The target is the NADH:ubiquinone oxidoreductase 30kDa subunit domain-containing protein from Chloroflexota.

Target sequence: MTTERNLLHAQSILGDLTTDWSQPAPDRYDAFVQPDNLVAVVTTLHQDRWGYLAAITGLDKGPEVGEFEVLYHFCADAAVLTLRVIIDRADPVMPSICGVMLYASPYERETGEMLGITFAGTPDDAWLFLPDDWQSEVFPLRKDAVLNGNGGGDA

Starting minibinder: DFIKRIRQRIKIFRDYKEDLEKRAKVYGKIAELVLKRMESRGNNPSDESKLISLADRVVFYREAAEER

This is the structural model for those sequences.
Amino acid sequence: MTTERNLLHAQSILGDLTTDWSQPAPDRYDAFVQPDNLVAVVTTLHQDRWGYLAAITGLDKGPEVGEFEVLYHFCADAAVLTLRVIIDRADPVMPSICGVMLYASPYERETGEMLGITFAGTPDDAWLFLPDDWQSEVFPLRKDAVLNGNGGGDA
Amino acid sequence: DFIKRIRQRIKIFRDYKEDLEKRAKVYGKIAELVLKRMESRGNNPSDESKLISLADRVVFYREAAEER
Repeated sequence: MTTERNLLHAQSILGDLTTDWSQPAPDRYDAFVQPDNLVAVVTTLHQDRWGYLAAITGLDKGPEVGEFEVLYHFCADAAVLTLRVIIDRADPVMPSICGVMLYASPYERETGEMLGITFAGTPDDAWLFLPDDWQSEVFPLRKDAVLNGNGGGDA
Repeated sequence: DFIKRIRQRIKIFRDYKEDLEKRAKVYGKIAELVLKRMESRGNNPSDESKLISLADRVVFYREAAEER
């Protein structure tokens, strides 16, 4: 009940900035956010002091679907709010939220280097994980990435 | 409240077990490539820092997947 009230409060303050709310678990709500609304959503949560950003997760839906999904997981006590953002795999650009929450920077950097997603306005795009001589067009978390020693047959 | 925040992160990932296992394997493979680079040309601060970061992510994703 306290968790549900926290989540209902988040839903109320986000209003039309969000769509397609769902409850995949008793303590978790998901909502879809258009990329153009992301900074406003995060700003609203920040100004309300609603929880904190616990993780950003980038998901590759594959070349046939042609979409990336970027998940912004916010936690407030036991409550989890997951903001789901769909972007075009062929032009994978997200707005950076570092202007609101500078501590998002490592998550944006990780997601960018691993999936090839550009976070427009991010303050630092240097690699955290990939070695300096990595092939710059190879994004290891993409479904069609060639990493496992099978060569070009692994797509 | 460090433990509380870790438990919340595990809760976040409970619906993404297959993705977490894939992430752990990918980060582990990259760590192996960084290690091979260090063996062939010697240590440097950049490779060492990246290996530490990769190892932390492998452990994190592997543990998160096992909690499910």

All structures and binding outcomes here are computed predictions, with no experiment behind them.

Round 1 makes K50Y, and the variant's predicted binding falls far short of the starting design's. K50, in the binder's third helix, lies along target L128, F129 and L130 and forms a salt bridge with target D132. Tyrosine still touches F129 and hydrogen-bonds to the loop's backbone, but it has no positive charge to offer D132, which probably accounts for part of the loss. K50 stays.

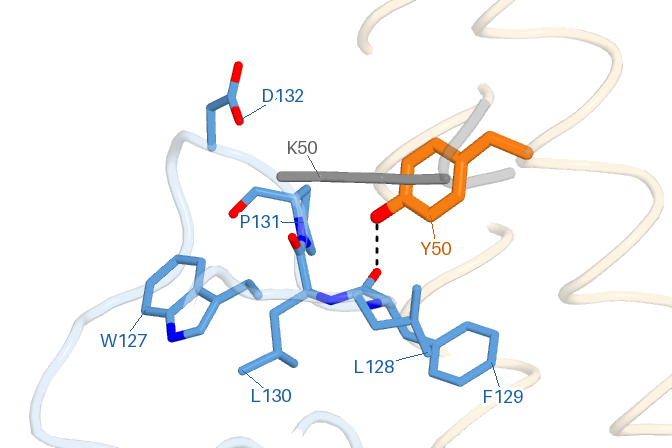
K50Y beside target residues W127 to D132, with the old side chain in gray, the new one in orange and the target in blue. Throughout, dashed lines are the polar contacts of just the one model drawn; the description keeps to bonds found in a majority of the models.

In round 2, Y27V is likely detrimental to binding. From the second helix, Y27 rests against target M114 and F129 and hydrogen-bonds to target E110. Valine is much shorter and has no hydroxyl, so it only grazes M114. The site appears to need more reach than valine has, and Y27 stays.

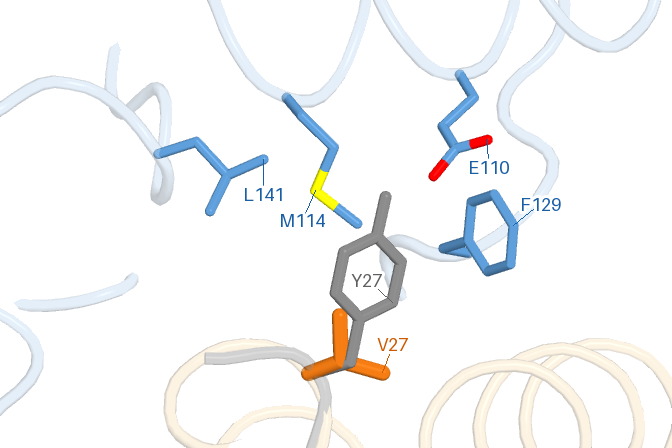
Y27V with target E110, M114, F129 and L141.

With I12N in round 3, predicted recognition of the target is intact. I12, in the first helix, sits against H73, C75 and V80 on the target's strands, while the polar asparagine keeps only H73. Binder F13 gains contact with target T57, which may compensate. Since nothing improves, I12 is retained.

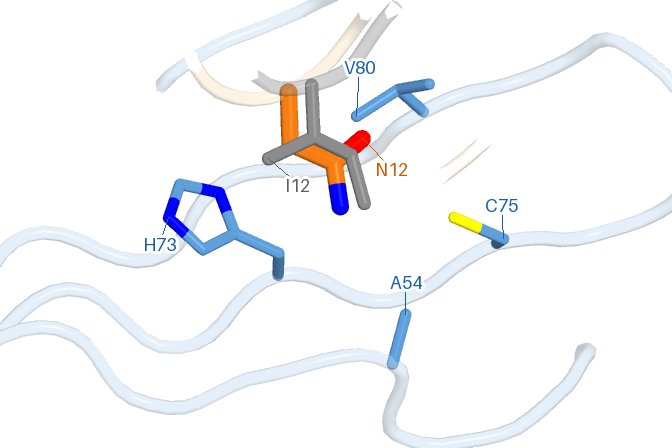
I12N with target H73, C75 and V80.

Round 4 makes K11R+D15Y+D19N, and predicted affinity climbs. R11 keeps the lysine's salt bridge to target D27 and adds a hydrogen bond to the backbone of target A78. Y15 trades the aspartate's salt bridge with target R28 for packing against that residue, while N19 only brushes target L59, which D19 lay against. Removing negative charges may also suit this acidic target, but no single substitution can be credited. All three are carried forward.

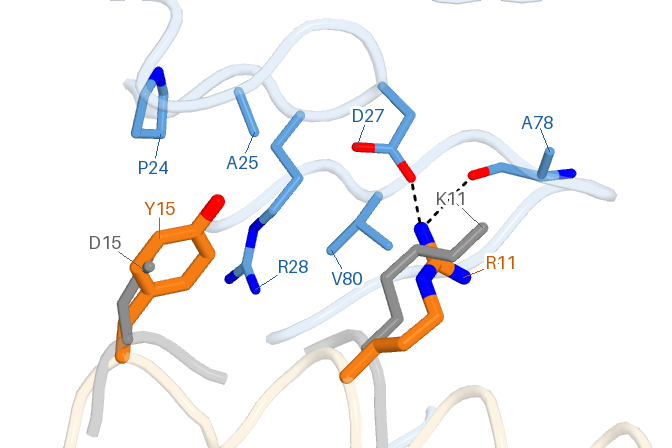
K11R and D15Y with target P24, D27, R28, A78 and V80.

Round 5 evaluates L54N, and this binder is predicted to bind more strongly than the best design so far. L54, in the third helix, makes only nonpolar contact with target F129. Asparagine preserves contact and adds a hydrogen bond to the F129 backbone. Loops often leave backbone groups free for a small amide to pair with, a plausible source of the gain. N54 is kept.

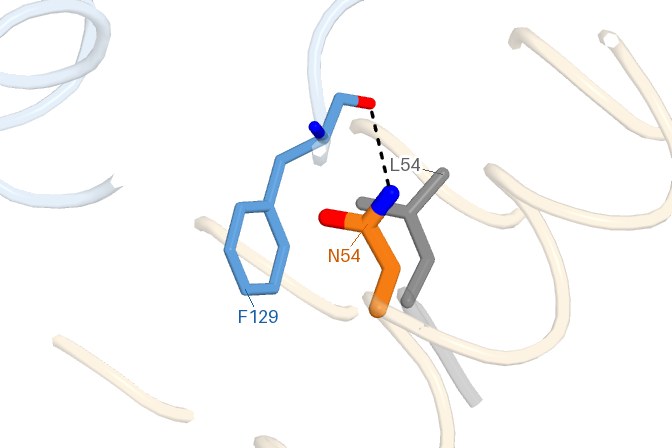
L54N with target F129.

Round 6 changes the binder by V26I, with no net effect on predicted binding. V26, in the second helix, touches target P140 and L141, and the larger isoleucine also reaches target L147. The extra nonpolar contact seems to add little, so V26 remains.

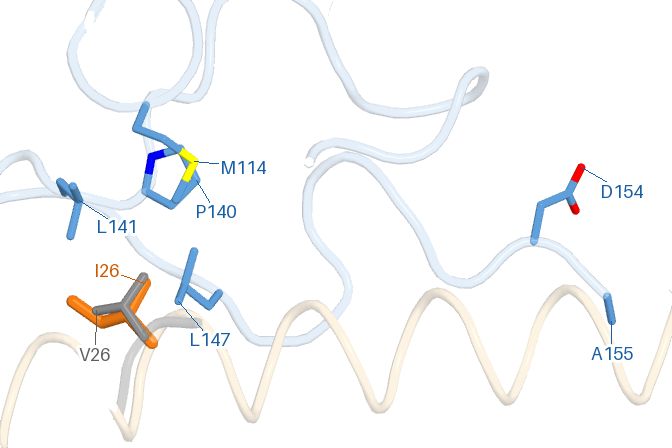
V26I with target P140, L141 and L147.

In round 7, the Y27D variant's predicted binding greatly underperforms the best design so far. Y27 hydrogen-bonds to target E110 and fits among target M114, F129 and L141. The variant cannot be placed reliably on the target, so its contacts are unknown. Aspartate would remove the ring and bring a negative charge toward E110 and its nonpolar neighbours, which may explain why it fares even worse than valine. Y27 stays.

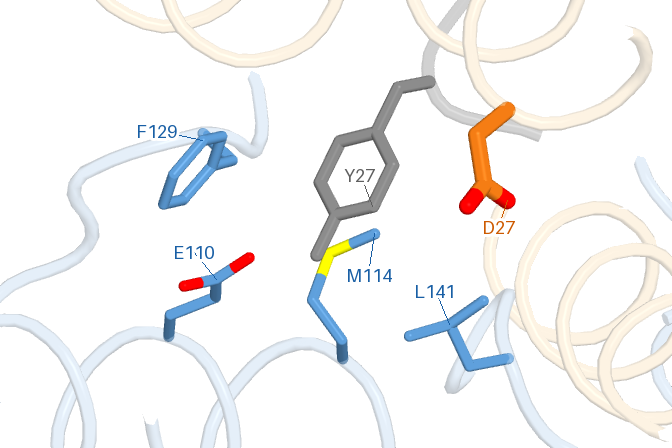
Y27D laid onto the earlier design's pose, with target E110, M114, F129 and L141.

E32M, in round 8, is likely neutral for binding. Neither glutamate nor methionine at this second-helix position keeps a steady hold on the target, so the added hydrophobicity apparently finds no partner. The hydrogen bond between binder S46 and target D132 disappears without evident cost. E32 is retained.

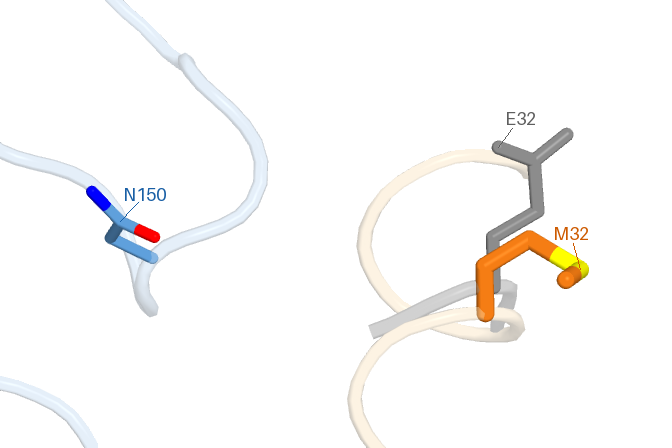
E32M with target N150.

With Q8D in round 9, predicted recognition of the target is better. In the best design so far, Q8 of the first helix no longer has a stable contact. The shorter aspartate settles against target Y52 and C75 and accepts a hydrogen bond from Y52, while binder K50 gains contact with target W127. A closer fit may underlie the improvement, and D8 is carried forward.

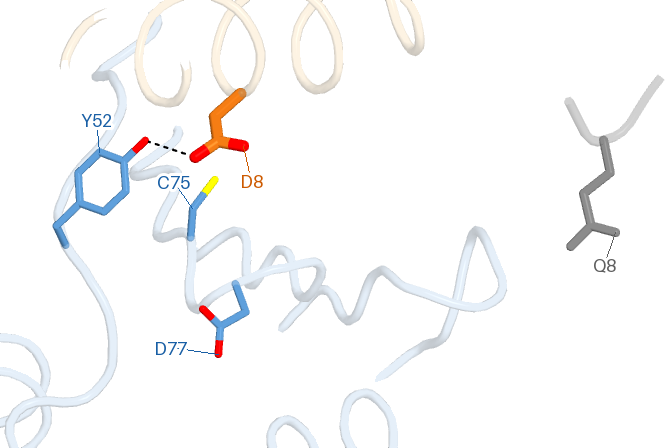
Q8D with target Y52, C75 and D77, the old binder laid onto the new pose.

Round 10 makes I30L, and predicted affinity is preserved. I30, in the second helix, nestles among target M114, W134 and P140. Leucine keeps M114 and W134 and exchanges P140 for target L130. This nonpolar patch seems to accept either shape at the same size. I30 remains.

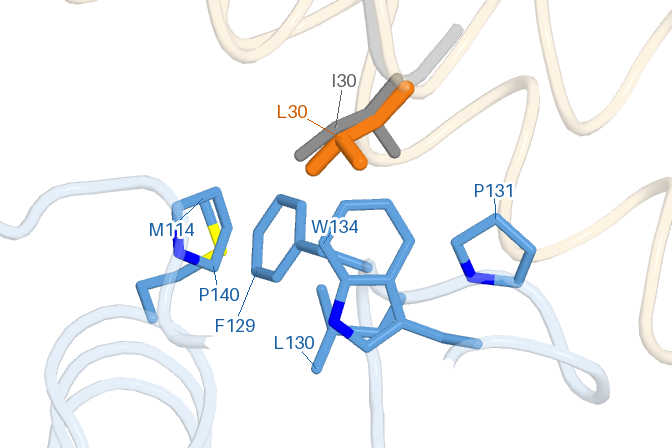
I30L with target M114, L130, W134 and P140.

Round 11 evaluates D8Q+R11K+Y15D, and the binder is predicted to bind more weakly than the best design so far. Each substitution restores a starting residue. Q8 hydrogen-bonds to target Y52 and the backbone of target D77, but lacks the aspartate's packing against Y52. K11 keeps the salt bridge to target D27 and loses the bond to target A78. D15 regains a salt bridge with target R28 but gives up the tyrosine's packing on target P24 and R28. The result agrees with rounds 4 and 9, though it cannot divide the loss among the positions. D8, R11 and Y15 stay.

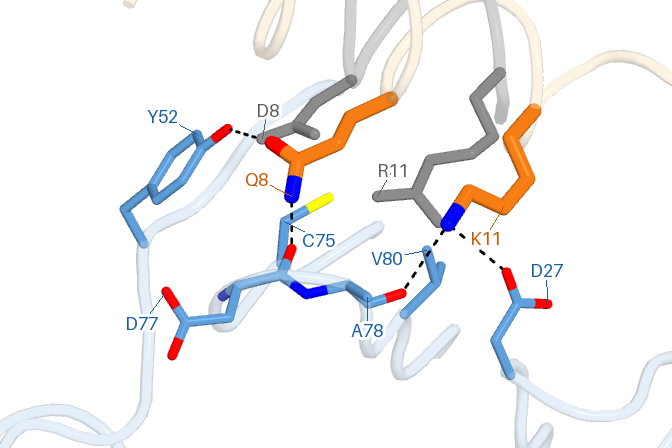
R11K and D8Q with target D27, Y52, C75, D77 and A78.

Round 12 changes the binder by I30G, and severe impairment of binding is predicted. No dependable binding arrangement emerges. Glycine leaves no side chain to cover target M114, W134 and P140, and it also tends to destabilize helices. Since leucine is tolerated here, nonpolar bulk is probably what the position needs. I30 stays.

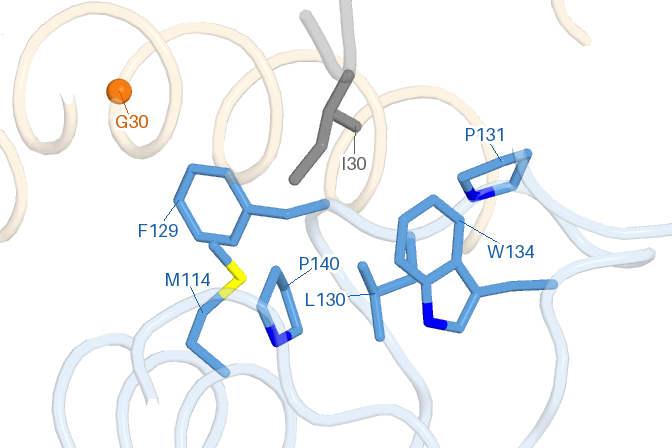
I30G laid onto the earlier design's pose, with target M114, L130, W134 and P140.

In round 13, the S53L variant's predicted binding parallels the best design so far. S53, in the third helix, touches target F129 and hydrogen-bonds to the backbone of target L128. Leucine replaces that bond with packing against both residues, while binder S46 and K50 lose their respective contacts with target D132 and W127. Gains and losses appear to balance, and S53 is retained.

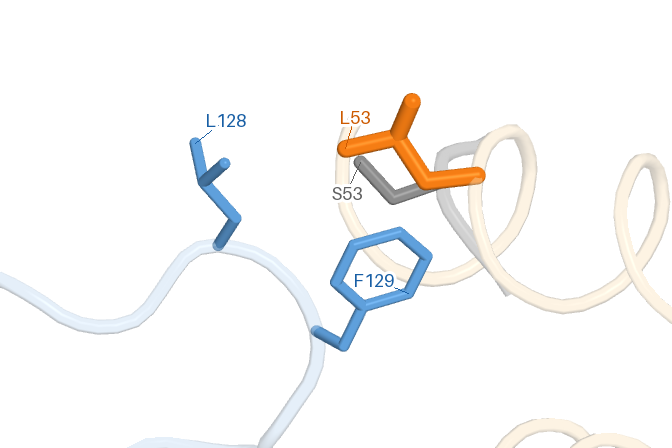
S53L with target L128 and F129.

R9Q, in round 14, is likely neutral for binding. R9, in the first helix, leans on target A54, whereas glutamine hydrogen-bonds to the A54 backbone and to target Y107. New hydrogen bonds need not help, perhaps because they replace bonds to water. R9 remains.

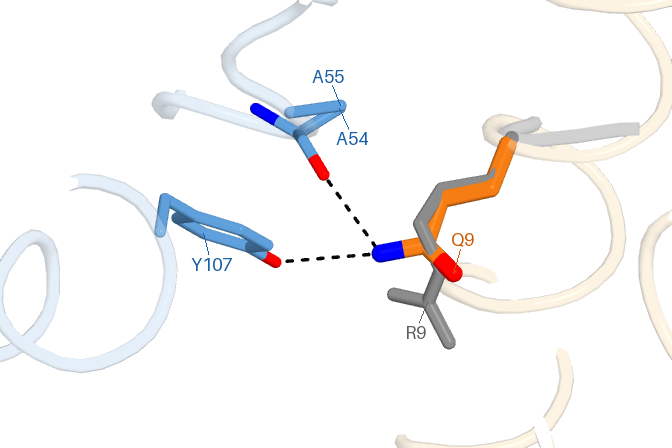
R9Q with target A54, A55 and Y107.

Round 15 tries V26I again, now with D8 present, and predicted recognition is intact. This time valine already reaches target P140, L141 and L147, and isoleucine touches the same residues. Either side chain seems adequate, and V26 stays.

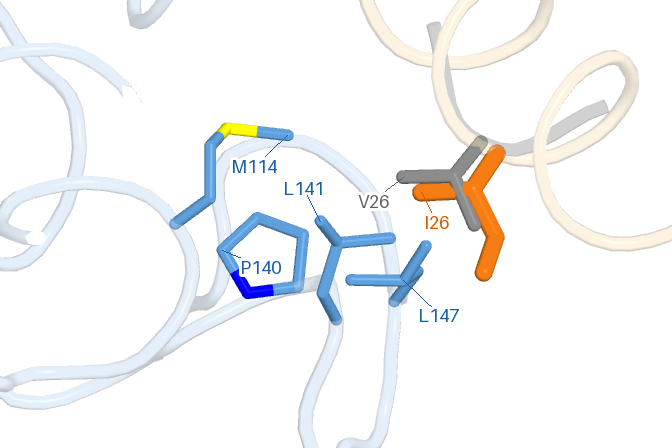
V26I with target M114, P140, L141 and L147.

Round 16 makes K29R, and predicted affinity is preserved. K29, in the second helix, lies against target N148 and G149, while arginine only skims these and target L147. Neither forms a salt bridge, and this loop near the target's end seems indifferent to the exchange. K29 is retained.

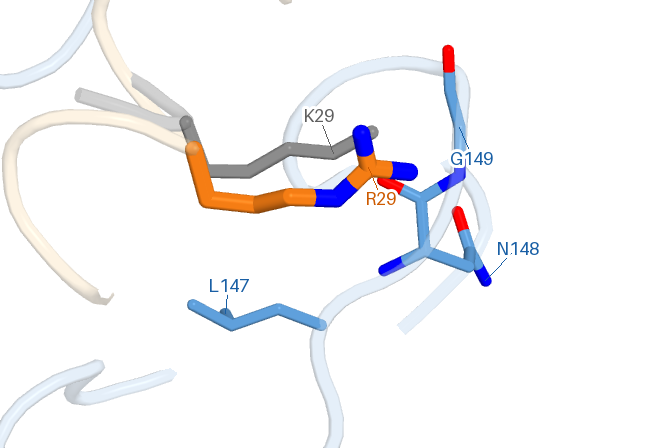
K29R with target L147, N148 and G149.

The best design overall carries Q8D+K11R+D15Y+D19N+L54N. It has a confidently modelled interface and is predicted to bind far better than the starting design.

Final sequence: DFIKRIRDRIRIFRYYKENLEKRAKVYGKIAELVLKRMESRGNNPSDESKLISNADRVVFYREAAEER

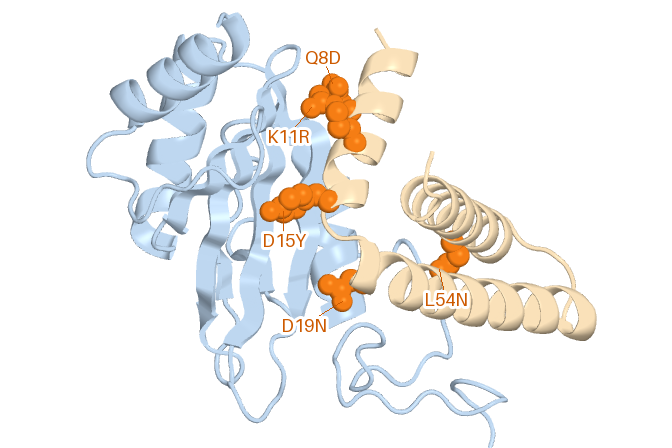
The final complex, with the target in pale blue, the binder in pale orange and side chains that differ from the start as orange spheres.

Against this target, the predictions favor a well-filled nonpolar center on the binder's second helix. Position 27 does best with tyrosine, which covers target M114, F129 and L141 while hydrogen-bonding to E110, and position 30 wants isoleucine or leucine against target M114 and W134. Avoid valine or aspartate at 27 and glycine at 30.

On the third helix, the predictions favor side chains that follow the target's W127 to D132 loop. Lysine at 50 reaches target D132 and should not give way to tyrosine, while asparagine at 54 pairs with the backbone of target F129. On the first helix, they favor aspartate at 8 against target Y52, along with R11, Y15 and N19 as a group, facing target D27, R28 and L59. Binder positions 9, 12, 26, 29, 32 and 53 tolerate the substitutions tried, but extra bulk or new hydrogen bonds there bring no predicted gain.